A minibinder against an HTH domain-containing protein from Bacillales

The target is a helix-turn-helix (HTH) domain-containing protein from Bacillales, possibly a single domain of it, and the binder is an 82-residue helical miniprotein. All structures and binding changes described here are computed, and none has been checked by experiment.

Target sequence: MSKIIFTEFQQKQLEANPNVLKVSDRSITYSPAFKVAAVKENLNGKGPYQIFTEHGFDVSIIGEKKPKQCVKRWRDTFQKYGE

Starting design: SPAERLVRAGMRMARRMGSPEIERILMRLIRRLRAASEDDDEEDEGGLSRRQLRILKRFMQFLFGSDDDDEFEKMVRRILNQ

Modelled complex:
Amino acid sequence: MSKIIFTEFQQKQLEANPNVLKVSDRSITYSPAFKVAAVKENLNGKGPYQIFTEHGFDVSIIGEKKPKQCVKRWRDTFQKYGE
Amino acid sequence: SPAERLVRAGMRMARRMGSPEIERILMRLIRRLRAASEDDDEEDEGGLSRRQLRILKRFMQFLFGSDDDDEFEKMVRRILNQ
């Protein structure tokens, strides 16, 4: 997976999102509630890009492929153990 | 024990997030893992088999980890070794 390095300005923008708990220069810690909501919305037919943009994320900042990668990983784990 | 510490840490994190849904999800998983461990030869501490402890770690990475899982793995190792 290609790594994206966030500028200080980008980090501040990400930290303002209520779905974000913590940001470093290369990682985002999303709230557990957002991750579960994203999986449930995806299982109901919403695409990963739409989920992230509707929750206030700018995919040009986090990476155009990040929504799909995250939702797929979160969904795989949640469906196996979370229901 | 390491398993007990990981369970306790997971429940503390779920409570700090202020989400009863996350607590319910995590508690449900812990109950299933303990039940599954009764069928295994218990070599692992805390009433969880090594397989079931690995599952708990993976689920905690999902709930509480960043999109860079290496950082969370280091924290989990610290909890288990302390």

The starting design meets the target mainly through its second and third helices and the loop that follows. Binder Met17, Ile22, Leu63 and Phe64 gather around target Pro32, while binder Phe62 lies against target Lys35, Val36, Trp74, Thr77 and Phe78. Binder Ile55 and Phe59 rest on target Tyr81, and binder Glu21 forms a salt bridge with target Lys40. The loop runs beside the target strand from Ile28 to Tyr30. Every swap is made in the binder, and each variant is compared with the parent sequence, the best design up to that point.

1. The variant p.Ile25Gln + p.Gly65Tyr + p.Asp67Asn alters three contact residues. Ile25 touches target Val36, the Gly65 backbone hydrogen-bonds to target Lys35, and Asp67 pairs with the backbone of target Ile28 and the charge of target Lys66. Predicted affinity decreases sharply. No reliable bound arrangement emerges; lost charge, a bulkier loop and a more polar helix face are all plausible causes.

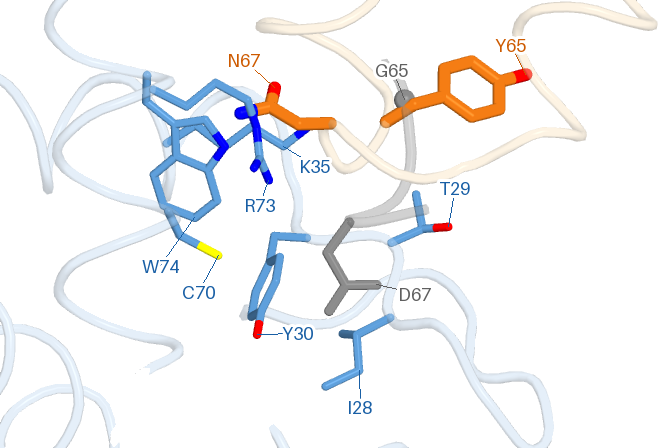
The swaps p.Gly65Tyr + p.Asp67Asn are laid onto the parent pose, with old side chains in gray, new ones in orange and target residues, including Ile28, Tyr30 and Lys35, in blue. In every panel, a dashed line is a polar contact in that particular model; the text goes by what most predictions agree on, which may be fewer bonds.

2. In p.Asp69Ser, a loop aspartate that only grazes target Arg73 becomes small and neutral. The predicted effect is positive, and the swap enters the parent sequence. Ser69 lightly brushes target Ser27, against which binder Asp67 no longer rests. These small shifts do not explain the gain.

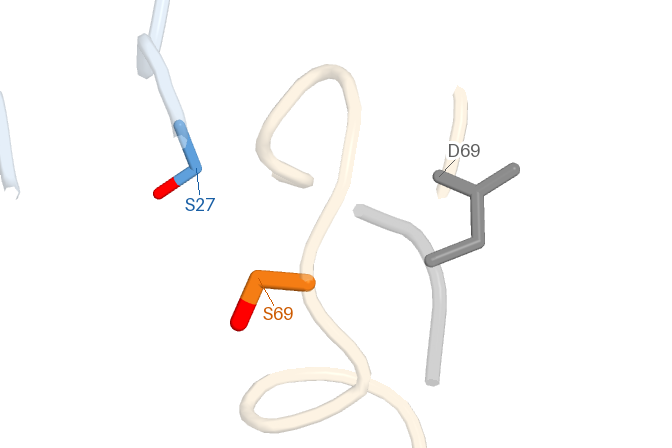
The site of p.Asp69Ser is shown near target Ser27, with the old binder laid onto the new pose.

3. The pair p.Leu63Val + p.Glu71Trp replaces a leucine that touches target Pro32 and bonds through its backbone to target Lys35, along with a glutamate that just reaches target Lys22. The predicted effect is strongly negative, and the binder cannot be placed with confidence. Valine, shorter and less suited to a helix, may weaken the contact with the proline, although the tryptophan could also be responsible.

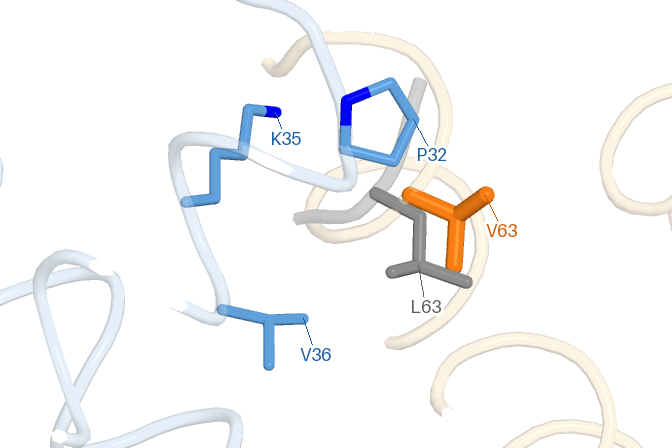
The swap p.Leu63Val appears beside target Pro32, Lys35 and Val36.

4. Binder Ser66 lies against target Thr29, and p.Ser66Met gives it a long, nonpolar side chain. This alone brings a large decrease in predicted affinity, leaving the position of the binder uncertain. The loop probably needs a small or polar residue where it approaches the target strand.

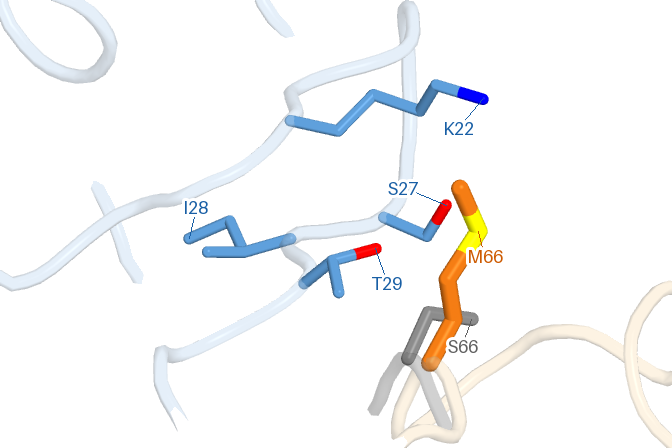
The swap p.Ser66Met is drawn with target Lys22, Ser27, Ile28 and Thr29.

5. In p.Ile22Lys + p.Ser66Ala + p.Asp67Gln, the outgoing isoleucine touches target Pro32, the serine target Thr29, and the aspartate target Ile28, Tyr30 and Lys66. Predicted affinity falls steeply, and no dependable complex is found. A charge enters a nonpolar cluster while the loop loses a hydroxyl and a carboxylate, so any of the swaps might be to blame.

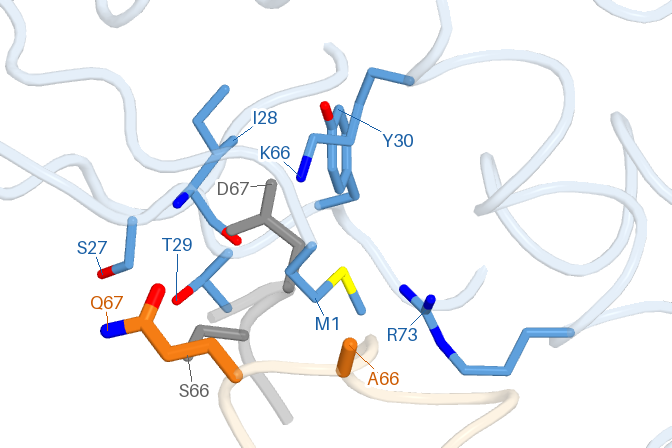
The swaps p.Ser66Ala + p.Asp67Gln are overlaid on the parent pose near target Ile28, Thr29, Tyr30 and Lys66.

6. The variant p.Ser66Thr + p.Asp68Leu changes the serine on target Thr29 and an aspartate in marginal contact with target Met1, Ser2, Arg26 and Ser27. Its predicted effect is markedly negative, with no well-defined binding mode. Threonine keeps the hydroxyl, so its extra methyl group may crowd the loop, but the leucine in these polar surroundings is another candidate.

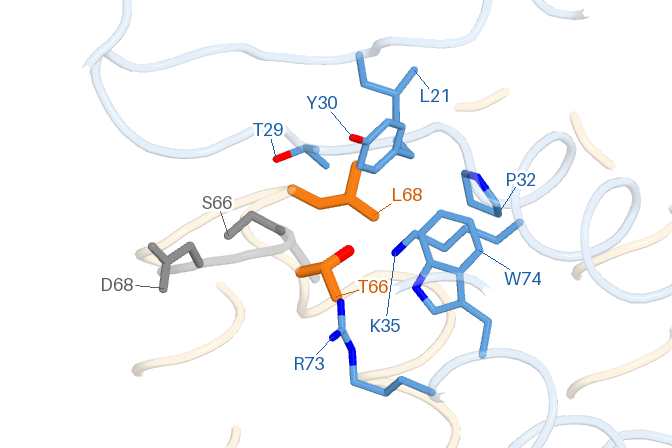
The swaps p.Ser66Thr + p.Asp68Leu are laid onto the parent pose with target Thr29, Tyr30, Lys35 and Arg73.

7. With p.Leu63Phe + p.Glu71Thr, the leucine at target Pro32 and Lys35 becomes aromatic, and the glutamate that skims target Lys22 becomes neutral. Predicted affinity decreases greatly. The complex is too uncertain for contacts to be read. Together with variant 3, this suggests that position 63 prefers the shape of leucine, although both variants also remove Glu71.

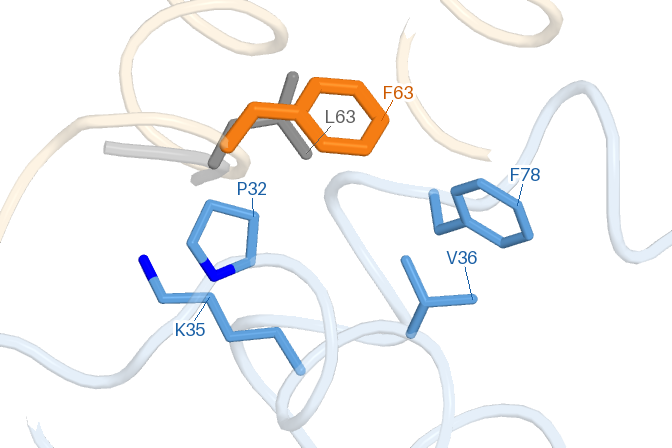
The swap p.Leu63Phe is shown among target Pro32, Lys35, Val36 and Phe78.

8. The single swap p.Asp67Met removes the aspartate that hydrogen-bonds to target Ile28, touches target Tyr30 and forms a salt bridge with target Lys66. The predicted effect is large and negative, and the binder has no settled placement. Methionine retains the backbone groups but cannot form an ion pair, which points to the short, charged side chain as an anchor for the loop.

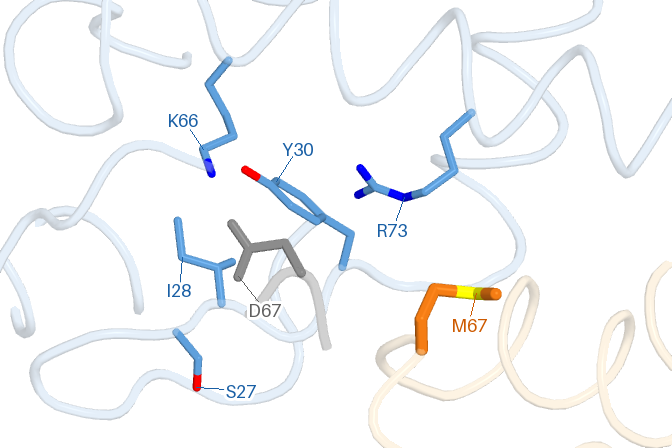
The swap p.Asp67Met is superposed on the parent pose beside target Ile28, Tyr30, Lys66 and Arg73.

9. In p.Ile22Phe + p.Gln61Glu + p.Asp67Met, the same loop swap is joined by changes to the isoleucine on target Pro32 and a glutamine at the edge of target Lys35. Predicted affinity again drops far below that of the parent sequence, with no trustworthy pose. Since p.Asp67Met is damaging alone, the result shows only that the other two swaps do not rescue it.

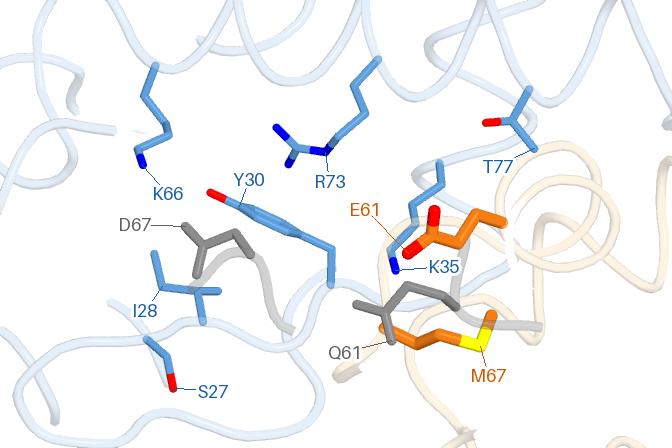
The swaps p.Gln61Glu + p.Asp67Met are laid onto the parent pose near target Ile28, Lys35, Lys66 and Thr77.

10. Binder Ile55 rests on target Tyr81, and p.Ile55Arg introduces a positive charge there. A strongly negative predicted effect follows. Arg55 still touches the tyrosine, but binder Leu29 loses its own contact with it, Ser66 leaves target Thr29, and Asp67 loses its backbone pairing with target Ile28. A new hydrogen bond from binder Arg32 to the backbone of target Glu83 does not compensate. Added positive charge near binder Arg58 and target Lys80 may displace the binder.

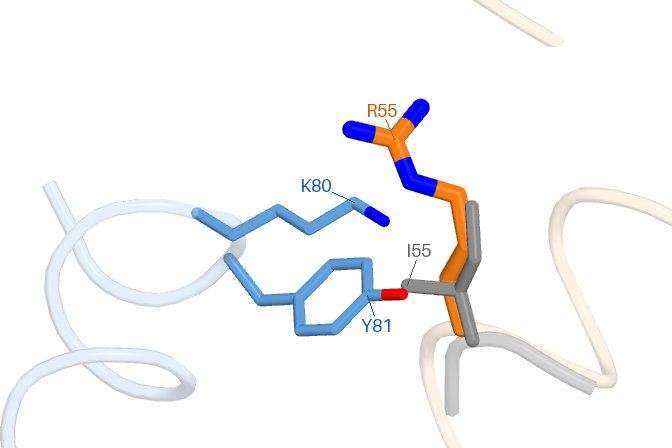
The swap p.Ile55Arg is drawn next to target Lys80 and Tyr81.

11. The variant p.Leu29Phe + p.Phe62Ala + p.Phe64Ile reshapes three hydrophobic residues. Leu29 touches target Tyr81, Phe64 touches target Pro32, and Phe62 spans target Lys35, Val36, Trp74, Thr77 and Phe78. Predicted affinity decreases severely, and no convincing complex remains. Loss of the broadly engaged Phe62 ring is the likeliest cause, though it is not tested alone.

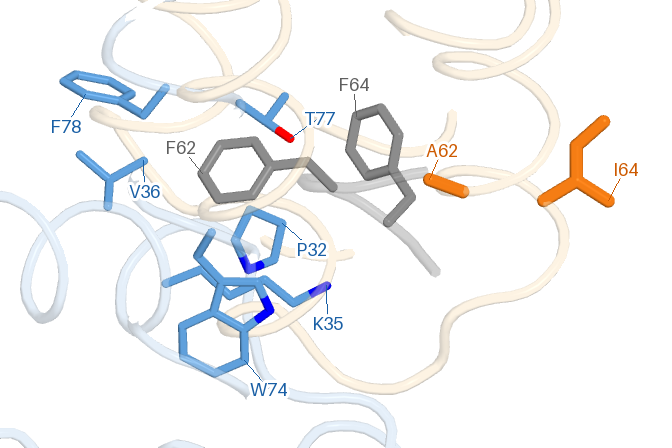
The swaps p.Phe62Ala + p.Phe64Ile are overlaid on the parent pose with target Pro32, Val36, Trp74 and Phe78.

12. In p.Ile55Glu + p.Arg58Ile, the isoleucine on target Tyr81 becomes acidic, and an arginine close to the like charge of target Lys80 becomes nonpolar. Predicted affinity increases, and both swaps are carried forward. Glu55 and Ile58 each lie against target Tyr81. Binder Asp67 gains a salt bridge with target Arg73, giving up its packing and one hydrogen bond at target Ile28 while keeping the backbone pairing. Relief of charge repulsion would fit both this result and variant 10, but neither swap can be credited separately.

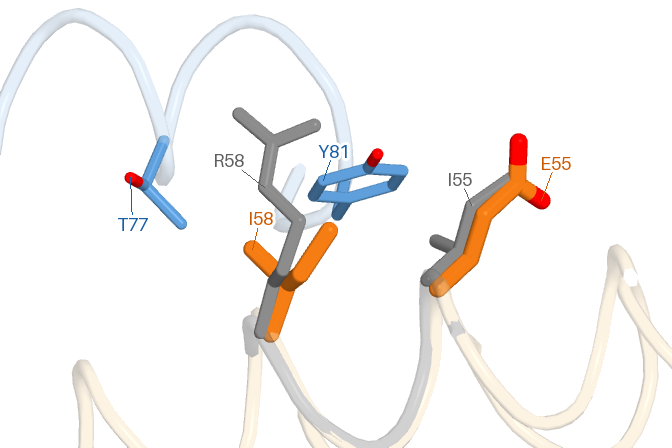
The swaps p.Ile55Glu + p.Arg58Ile appear with target Thr77 and Tyr81.

13. The swap p.Val7Arg changes a first-helix valine that has no lasting contact with the target. The predicted effect is heavily negative. Arg7 makes no lasting contact either, yet the loop shifts. Asp67 regains its earlier contacts with target Ile28 and loses target Arg73, Ser66 loses a hydrogen bond to target Thr29, and Asp68 loses a salt bridge with target Lys66. Arginine may act indirectly, by disturbing the packing of the binder's own helices.

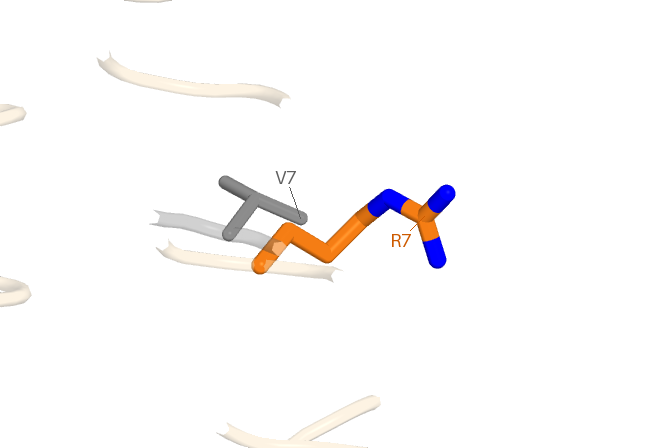
The swap p.Val7Arg is shown with no target residue near enough to draw.

14. The variant p.Gly10Ala + p.Asp68Gly + p.Arg77Gln alters two helical positions without stable target contacts, together with Asp68, which now touches target Ser2 and pairs with target Lys66. The predicted effect is positive, and all three swaps join the parent sequence. Gly68 only grazes target Arg26 and Ser27, and the other two remain unengaged, so contacts do not account for the gain. Alanine might stabilize the first helix, or glycine might ease the turn of the loop.

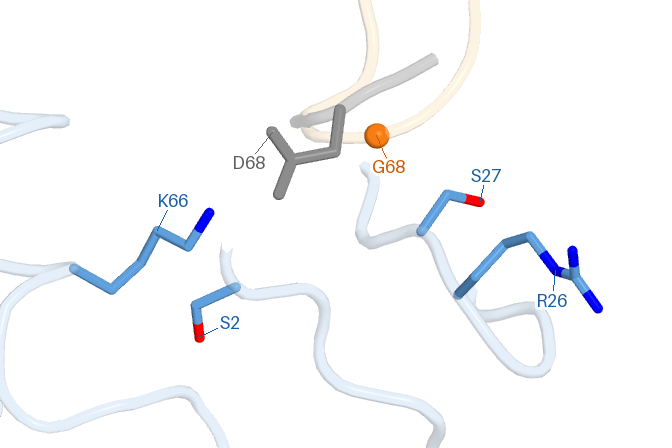
The swap p.Asp68Gly is drawn with target Ser2, Arg26, Ser27 and Lys66.

15. In p.Glu73Ala, the fourth helix loses a glutamate that has no persistent partner on the target. Predicted affinity is essentially unchanged, and the parent sequence stands. Alanine also finds no partner, consistent with a position that contributes little to recognition.

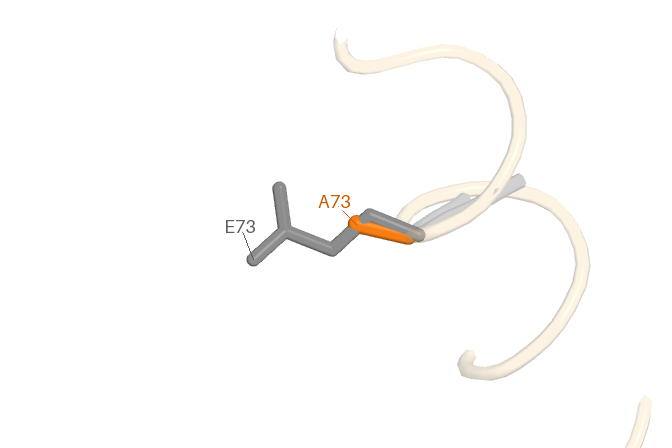
The swap p.Glu73Ala is shown without target residues, none being close enough to draw.

16. Binder Ile25 lies on target Val36, and p.Ile25Tyr replaces it with a larger, aromatic residue. The predicted effect is about neutral, and the swap is not kept. Tyr25 retains that contact, reaches target Phe78 and hydrogen-bonds to target Lys40. However, binder Phe59 loses target Phe78, and the Leu63 backbone loses its bond to target Lys35, so gains and losses appear to cancel.

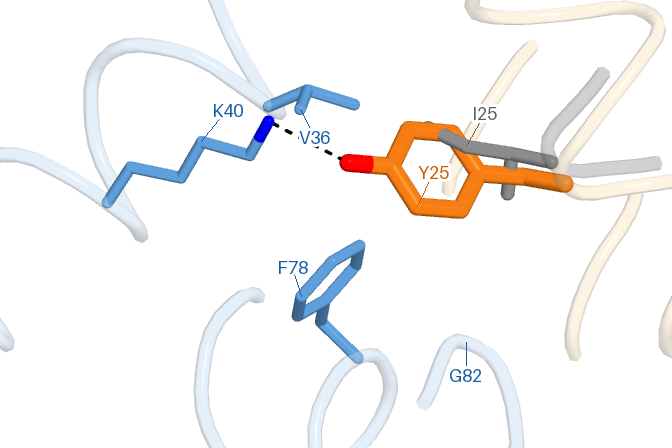
The swap p.Ile25Tyr appears among target Val36, Lys40, Phe78 and Gly82.

The best design overall is variant 14, which differs from the start by p.Gly10Ala + p.Ile55Glu + p.Arg58Ile + p.Asp68Gly + p.Asp69Ser + p.Arg77Gln. Its predicted affinity is far above that of the starting design, and its interface is modelled with confidence.

Final design: SPAERLVRAAMRMARRMGSPEIERILMRLIRRLRAASEDDDEEDEGGLSRRQLRELKIFMQFLFGSDGSDEFEKMVQRILNQ

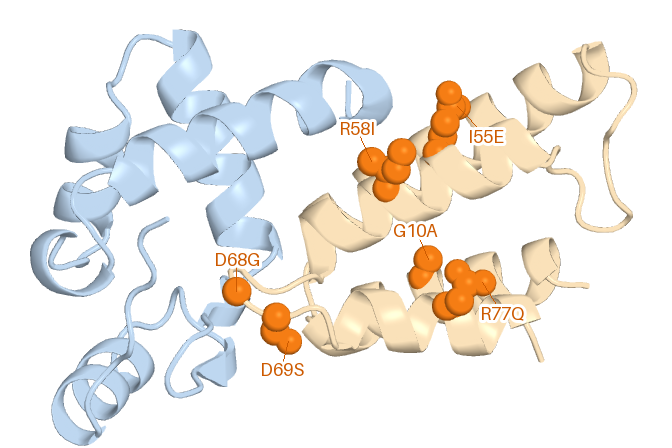
The whole final complex is shown with the target in pale blue, the binder in pale orange and the side chains that differ from the start as orange spheres.

Against this target, the predictions favor a hydrophobic helical face followed by a closely fitted polar loop. Binder Met17, Ile22, Leu63 and Phe64 cover target Pro32, and the ring of Phe62 lies against target Trp74 and Phe78, although these binder positions are varied only in combination or not at all. Position 25 accepts isoleucine or tyrosine over target Val36. Around target Tyr81, the preferred arrangement combines nonpolar Leu29, Ile58 and Phe59 with acidic Glu55.

In the loop, the predictions favor a small serine at 66 against target Thr29 and an aspartate at 67, which pairs its backbone with target Ile28 and its charge with target Lys66 and Arg73. Positions 68 and 69 can be small and uncharged. They disfavor long nonpolar side chains at 66 or 67, added positive charge near target Lys80, and arginine in place of binder Val7, even though that residue lies outside the interface.